Shaping an antibody against the repressor PagR

The surface this antibody covers on PagR, a transcriptional repressor of the Bacillus cereus group, is made mostly of helices and an adjoining loop. It mixes nonpolar side chains with amides, charges and exposed backbone, so both shape and hydrogen bonding come into play.

Target sequence: MIIITNPKIECMDFEENSELLKIMGHPMRLKIIYELHKHKMLNGMQITNILNLPQSTVSQHICKMKGKILKGNRKGLEIYYSISNPKVEKIITLLIPNK

Starting antibody variable domains: VH: QVQLVQSGAEVKKPGSSVKVSCKASGYTFTDYFISWVRQAPGQGLEWMGRINTFYGSSNYAQKFQGRVTITADKSTSTAYMELSSLRSEDTAVYYCARSGKPPKSTFALDYWGQGTTVTVSS VL: QSVLTQPPSASGTPGQRVTISCSGSSSDFGRAPVNWYQQLPGTAPKLLIYDNNKRPRGVPDRFSGSKSGTSASLAISGLQSEDEADYYCAAGLNKPGGLVFGGGIKLTVL

Predicted structure:
């Protein structure tokens, strides 16, 4: 039995990229991504303070982005977040050009 | 150099509103937060709230929630504080002050306006 | 709770080292950076110390800050008559972005 598959459609990542855009597609998450792009690394409290938003709201959105868009690294007693996906860096620059 | 210049003194009646302006110069207005702090005669400093001038989002001290509105106009580099339903205990000097953004401290008020005296009397 | 406690007054003589204290009652204070402000009579406050122990440009090095646990301190060495002022500690104790000032301490130089 020979199974012929479309050999590189999975490398084009249509499903993965669609999921990425769905996660990014919230105004709050775009703001968080923009600040992380700008400052490279921020902890949850810094993000909360920058955006002037409830801590629980910010934590909720960070949680939805961990693993696919953001990564967390412990630095002392705090967890610092950064963008882990290079596509996200490119997308946010296109949508919100930095001067 | 960095300057915060506030509008002039105001005399108001109880129940009215006051709007104080704070014009910033000498730096990029949207790179810093603006806080409002008041001081009643012979009393200490009391934080009222702040605005992120880039996003226009404001946060208020619980005591002033519902009575204070802090706004900013990027085109004029000016922040505003409006306090409504004035009472005699709102008589104070009202200051605007600038604070830095993360990763720097966002609570350090490094430059202050000259203050605006608001007197509430019948 | 969002209260910072300072003694109401302190005094010293020229050349002396004076320490002014500030304490918080909540666990959030232990993690919050403390800033200090000097207010000369009839003037706006001036940032003296930020992030516990850092001096802005133009503040003499005879002013120093420290923090340990629930207590923060401002030390003034080589006390001068011009140091007579009100001093306030402040910290971000409310979330998000809340700022709390201590009640202030009047420093008299004898």

Every structure and outcome here comes from computation, and none from experiment. Residues are numbered sequentially along each chain, without an antibody numbering scheme. Each round makes one or more replacements in the parent, the best design so far, and is judged against it.

Heavy-chain P103, in CDR-H3, only grazes target H39 and Q46. What happens when P103N puts an amide there? The design ranks lower, and proline stays. The asparagine rests against H39 and hydrogen bonds to it, but heavy-chain N59 loses target N52 and heavy-chain F107 loses target N49. The proline ring may hold a loop shape worth more than the added bond.

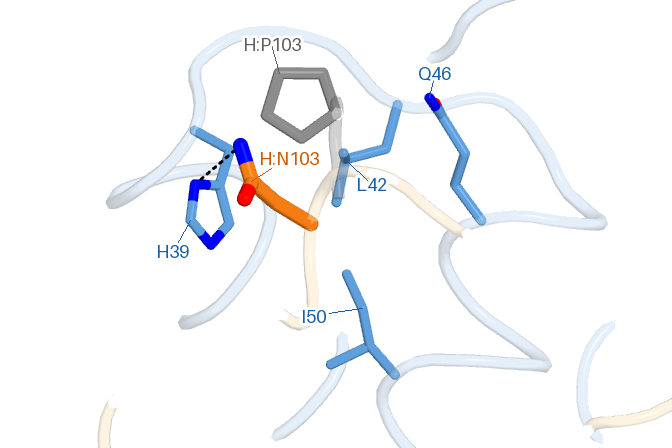
Heavy-chain P103N, with the old side chain in gray, the new one in orange, and target H39, L42, Q46 and I50 in blue. These views use one predicted model apiece and draw its polar contacts as dashes; the text follows the consensus of the predictions, so the two can differ.

Light-chain G98, in CDR-L3, makes no lasting contact with the target. Does G98T matter? It does: the variant ranks higher and becomes the parent. The threonine makes no lasting contact either, yet light-chain N94 now meets target M45 and hydrogen bonds to target N49, while light-chain K95 bonds to target Q55. Exchanging flexible glycine for a branched residue probably steadies the loop and presents its neighbors better.

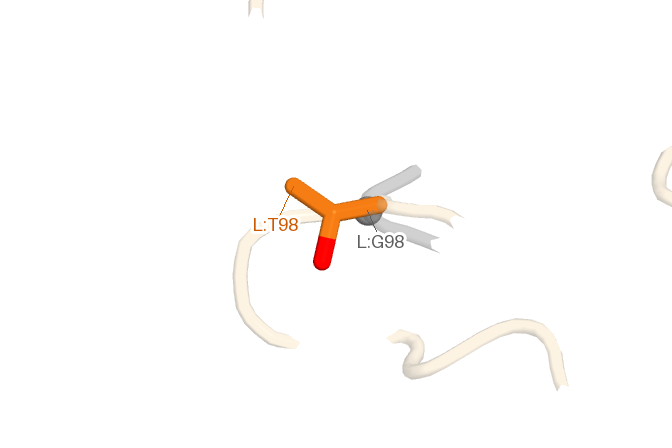
Light-chain G98T, with no target residue near enough to draw.

Heavy-chain N59, in CDR-H2, lies against target N52, while heavy-chain S105, in CDR-H3, has no regular partner. How does N59R+S105K fare? It ranks higher, and both replacements carry forward. The long arginine spans target N52, L53 and P54 and hydrogen bonds to the L53 backbone, although light-chain N94 gives up its recent contacts. The lysine finds no partner. Arginine's reach is a plausible explanation, but the effects cannot be separated.

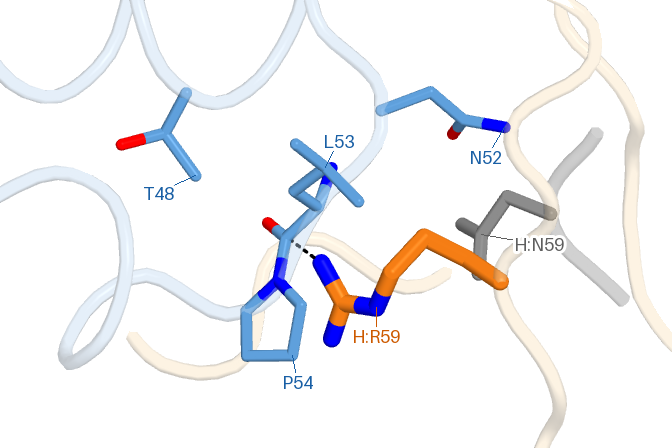
Heavy-chain N59R beside target T48, N52, L53 and P54.

In this parent, heavy-chain P103 nestles against target H39, L42 and I50, and heavy-chain S58 brushes target N52. What comes of S58G+P103S? The result ranks far lower and is dropped. The new serine keeps H39 and bonds through its backbone to target Q46, but leaves L42 and I50; the glycine still just brushes N52. Both replacements allow more backbone freedom, so looser loops may compound the lost nonpolar packing.

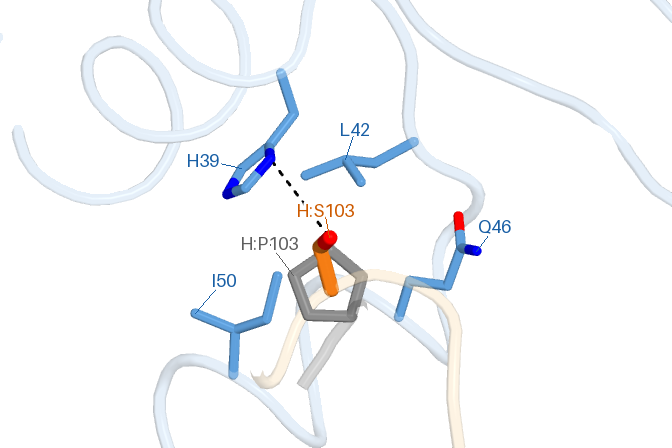
Heavy-chain P103S among target H39, L42, Q46 and I50.

Heavy-chain Y55, in CDR-H2, lies across target K31, E35 and L51 and hydrogen bonds to E35. Heavy-chain F107, in CDR-H3, leans on target N49. How do the aromatic exchanges Y55F+F107W compare? They rank lower than the parent. Phenylalanine preserves the packing but has no hydroxyl to offer E35, and tryptophan hardly meets N49. The missing bond, the bulkier ring or both could be responsible.

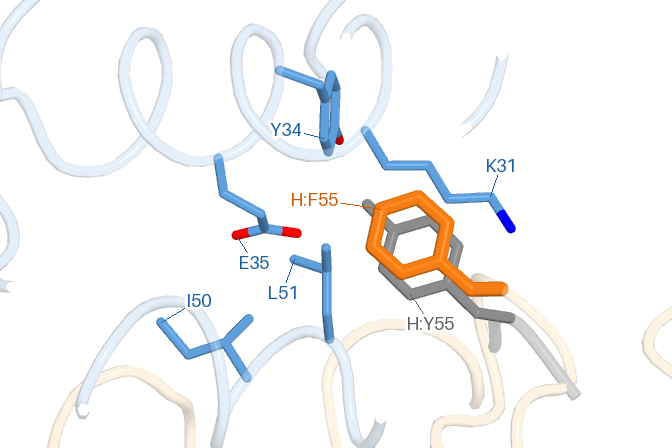
Heavy-chain Y55F with target K31, Y34, E35, I50 and L51.

Now consider the arginines. Heavy-chain R50 hydrogen bonds to target N52, heavy-chain R59 covers target N52 through P54, and light-chain R31, in CDR-L1, forms a salt bridge with target E78. What follows from heavy-chain R50L+R59F with light-chain R31Y? This combination ranks lower, so the arginines remain. Leucine scarcely reaches N52, phenylalanine touches only N52, and tyrosine has no stable contact. The loss of polar interactions is the likely cost, though no single replacement can be blamed.

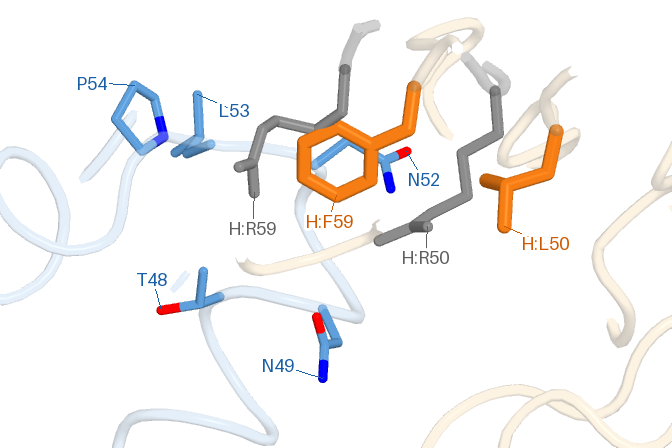
Heavy-chain R50L+R59F near target T48, N49, N52, L53 and P54.

Heavy-chain F33, in CDR-H1, touches target I50 and N52; heavy-chain R59 still covers target N52 through P54; light-chain G97 skims target N49. Where does heavy-chain F33L+R59N with light-chain G97L land? It ranks higher and takes over as parent. Heavy-chain L33 keeps target N52, which the restored N59 only grazes. Light-chain L97 settles against target T48 and N52, and heavy-chain R50 gains hydrogen bonds to target N49. Perhaps leucine fills space that glycine left empty, helping to offset the departed arginine, but the gain belongs to the whole set.

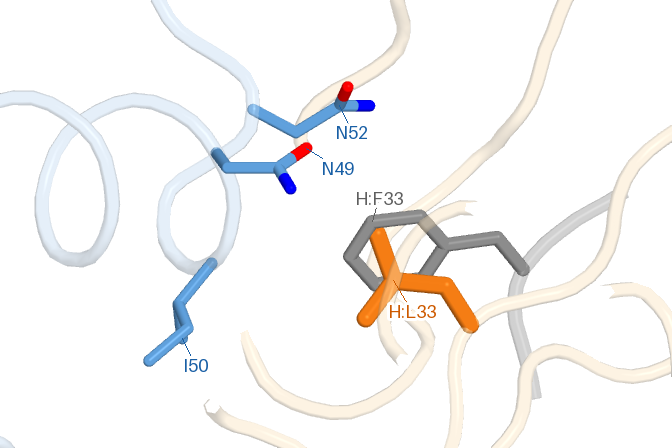
Heavy-chain F33L beside target N49, I50 and N52.

Heavy-chain R50 now bonds to target N49 and N52, and heavy-chain F107 still rests on N49. What does R50Y+F107P do? It ranks far lower and is set aside. Tyrosine manages hydrogen bonds to the N49 backbone and to target N52, but proline loses hold of N49, and the antibody shifts on the target. Heavy-chain L33 and T106 lose contacts too. Keeping some local bonds apparently cannot make up for disturbing the wider fit.

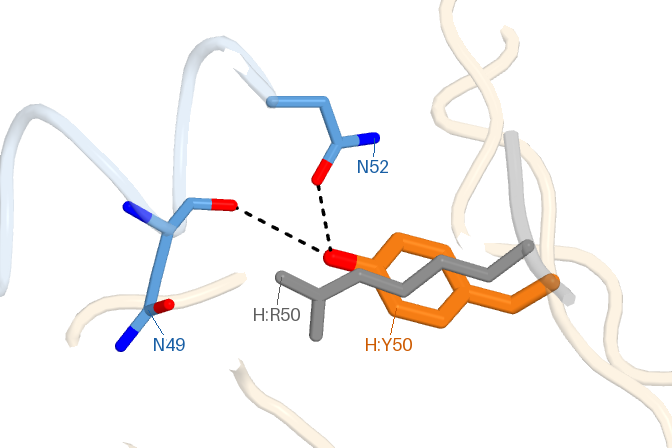
Heavy-chain R50Y with target N49 and N52.

In CDR-L3, light-chain K95 lies against target Q55, and light-chain L97 against target T48 and N52. Do the rings of K95F+L97F suit this edge of the site? The pair ranks lower, leaving the parent in place. F95 retains Q55, whereas F97 gives up leucine's contacts and merely brushes target N49. A flat, rigid ring may fit position 97 less well than a branched aliphatic group.

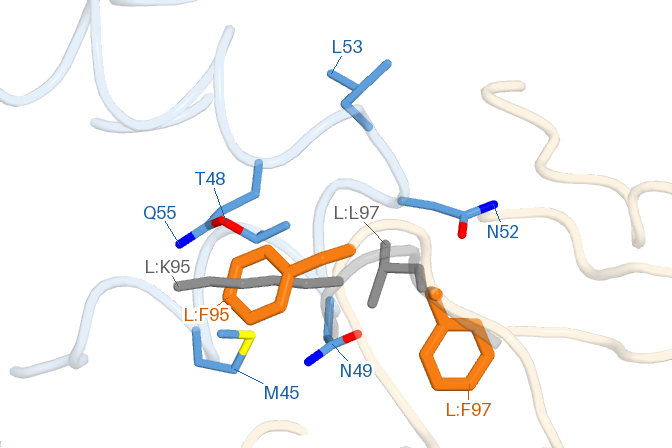
Light-chain K95F+L97F near target M45, T48, N49, N52, L53 and Q55.

Heavy-chain P103 currently touches target H39, L42 and Q46. What about a different ring, through P103H alone? The variant ranks far lower. Histidine contacts target H39 and I50 and bonds through its backbone to Q46, but heavy-chain T106 and F107 both come away from target N49. With the asparagine and serine variants, this suggests that proline's backbone constraint helps position the rest of CDR-H3.

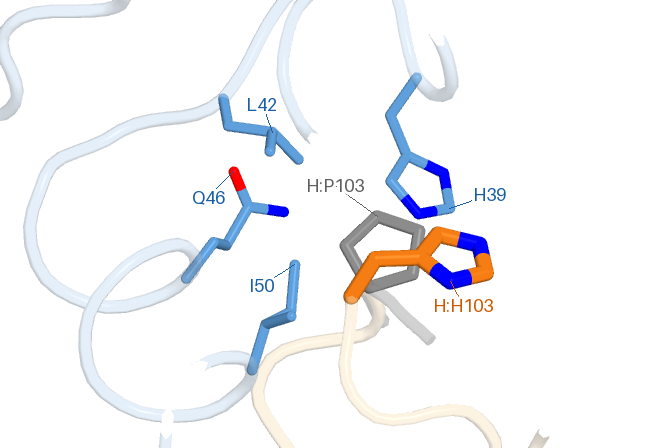
Heavy-chain P103H among target H39, L42, Q46 and I50.

Heavy-chain L33 rests on target N52. What is the effect of shortening it with L33V? The design ranks far lower, and leucine is kept. Valine makes no persistent target contact, and heavy-chain S57 loses target L53. Since phenylalanine and leucine both reach the target from here, valine is probably too short.

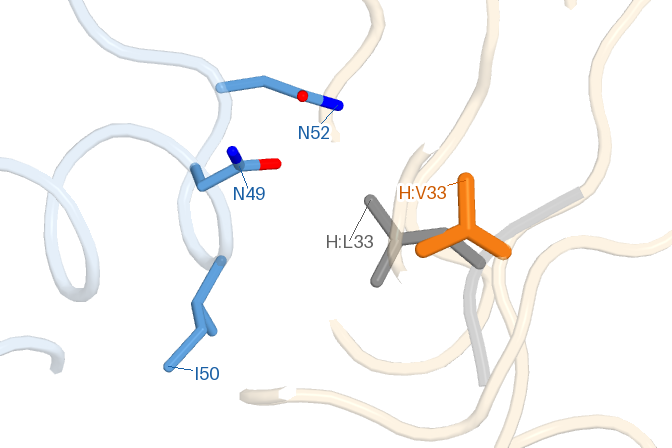
Heavy-chain L33V beside target N49, I50 and N52.

The antibody has its own N52, in heavy-chain CDR-H2, which hydrogen bonds to the backbone of target I50. Light-chain K95 still touches target Q55. How does heavy-chain N52L with light-chain K95Y turn out? It ranks far lower, and the antibody cannot be placed reliably, so no new contacts can be read. A leucine side chain cannot hydrogen bond, which may leave that part of the target backbone unsatisfied.

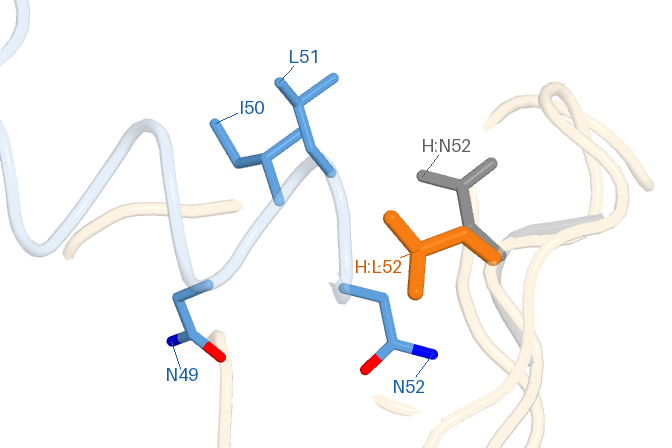
Heavy-chain N52L, overlaid on the parent's pose, with target N49, I50, L51 and N52.

Start from the same parent, with the same contacts to target I50 and Q55. What if heavy-chain N52T accompanies light-chain K95Y? This ranks lower than the parent, though less severely. Threonine keeps the I50 backbone bond and also bonds to target N52, while tyrosine meets target M45 and Q55. However, heavy-chain L33 and R50 lose contacts with target N52. Because K95Y appears in both rounds, their difference traces to heavy-chain position 52, where a small polar group seems better tolerated than leucine.

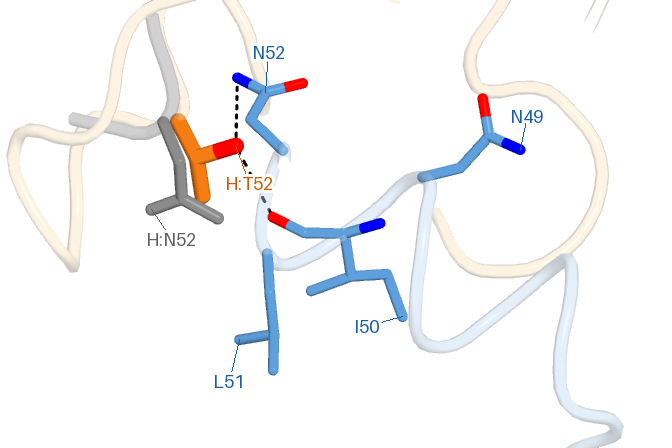
Heavy-chain N52T with target N49, I50, L51 and N52.

Heavy-chain F54, in CDR-H2, sits against target Y34, and heavy-chain F107 against target N49. What should we expect from F54Y+F107T? It ranks higher and is the new parent. Each new side chain keeps its predecessor's partner. Heavy-chain T106 gains target I50, and light-chain N94 bonds to N49 and takes over target Q55 from light-chain K95. A compact threonine may let the neighboring loops settle, although the tyrosine could contribute as well.

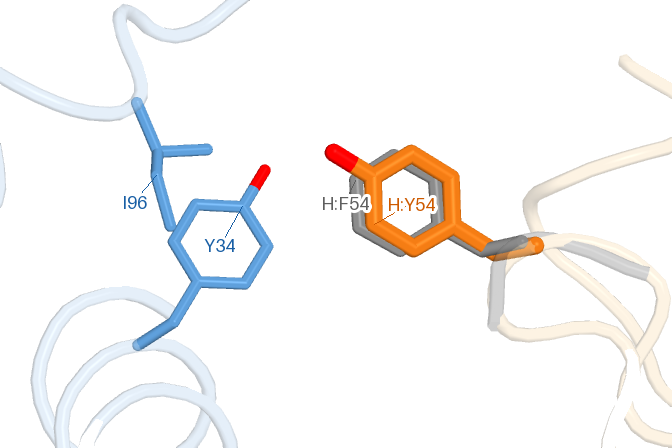
Heavy-chain F54Y near target Y34 and I96.

Heavy-chain T107 and light-chain N94 now share target N49, and N94 also touches target Q55. How does heavy-chain T107H with light-chain N94K compare? It ranks lower and is not kept. Histidine touches N49 and hydrogen bonds to it, but lysine trades N49 and Q55 for target M45. Packing on target I50 and L53 also thins. These losses seem to outweigh even a new salt bridge between heavy-chain D31 and target K38.

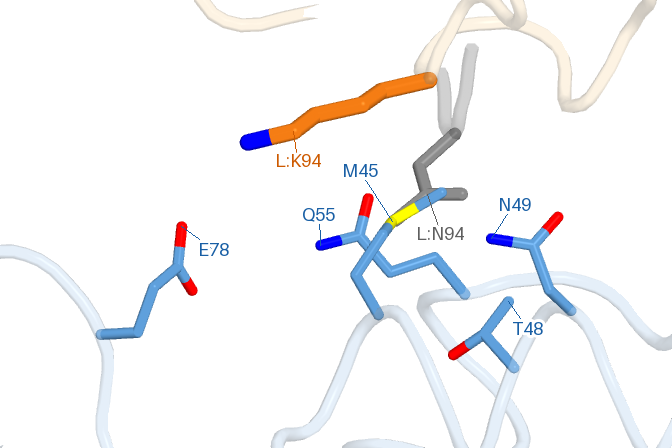
Light-chain N94K with target M45, T48, N49, Q55 and E78.

Along heavy-chain CDR-H2, R50 bonds to target N49 and N52, Y55 covers target K31, E35 and L51, and S57 bonds to target L51 and N52 while touching L53. What becomes of R50K+Y55I+S57R? It ranks far lower, with no dependable placement on the target. Contacts therefore cannot explain the result. Chemically, lysine lacks arginine's broad bonding group, isoleucine lacks a hydroxyl, and arginine may crowd the space that serine occupies.

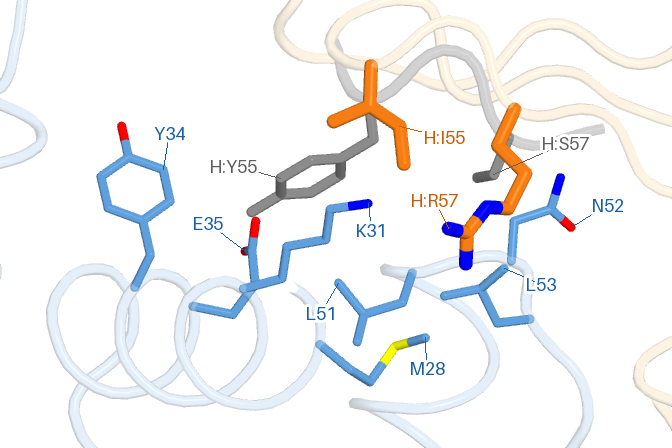
Heavy-chain Y55I+S57R, overlaid on the parent's pose, near target K31, Y34, E35, L51, N52 and L53.

Light-chain N94 hydrogen bonds to target N49 and lies against target Q55. What happens when N94G removes its side chain? The design ranks far lower. Glycine holds no lasting contact, and the losses spread: heavy-chain T106 leaves target I50, heavy-chain T107 leaves N49, and light-chain L97 leaves target T48. The asparagine likely both grips the target and helps organize the loops around it.

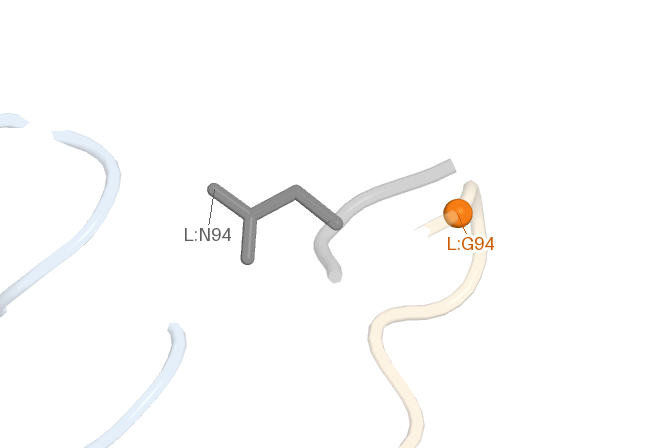
Light-chain N94G, with the parent overlaid on the new pose and no target residue near enough to draw.

The best design overall is thus the parent produced by F54Y+F107T. It carries heavy-chain F33L+F54Y+S105K+F107T and light-chain G97L+G98T, with heavy-chain position 59 back at asparagine. It ranks far higher than the start, and its interface is predicted with confidence.

Final sequence: VH: QVQLVQSGAEVKKPGSSVKVSCKASGYTFTDYLISWVRQAPGQGLEWMGRINTYYGSSNYAQKFQGRVTITADKSTSTAYMELSSLRSEDTAVYYCARSGKPPKKTTALDYWGQGTTVTVSS VL: QSVLTQPPSASGTPGQRVTISCSGSSSDFGRAPVNWYQQLPGTAPKLLIYDNNKRPRGVPDRFSGSKSGTSASLAISGLQSEDEADYYCAAGLNKPLTLVFGGGIKLTVL

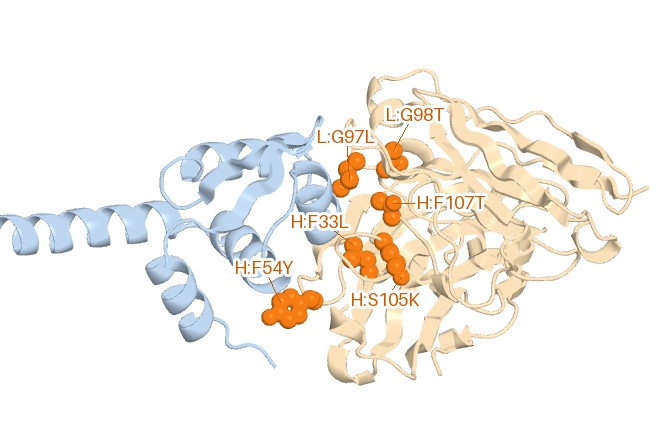
The whole final complex, with the target in pale blue, the antibody in pale orange, and side chains that differ from the start as orange spheres.

So what does PagR want from a binder? The predictions favor hydrogen bonds along target N49 through N52, supplied by a long arginine at heavy-chain 50, small polar residues at heavy-chain 52 and 57, and asparagine at light-chain 94. Around these, they favor fitted packing: leucine at heavy-chain 33 and light-chain 97, compact threonine at heavy-chain 107, and tyrosines at heavy-chain 54 and 55, facing target Y34 and E35 respectively. Several of these preferences rest on combined replacements. Loop shape appears to count too, with proline at heavy-chain 103 and threonine at light-chain 98 each supported by single replacements.

The predictions disfavor shortening heavy-chain L33, stripping the side chain from light-chain N94, replacing heavy-chain P103, and combinations that remove hydrogen bonding groups from CDR-H2 or put a ring at light-chain 97. Above all, they favor designs in which a new contact leaves the wider hold on target N49 through N52 intact.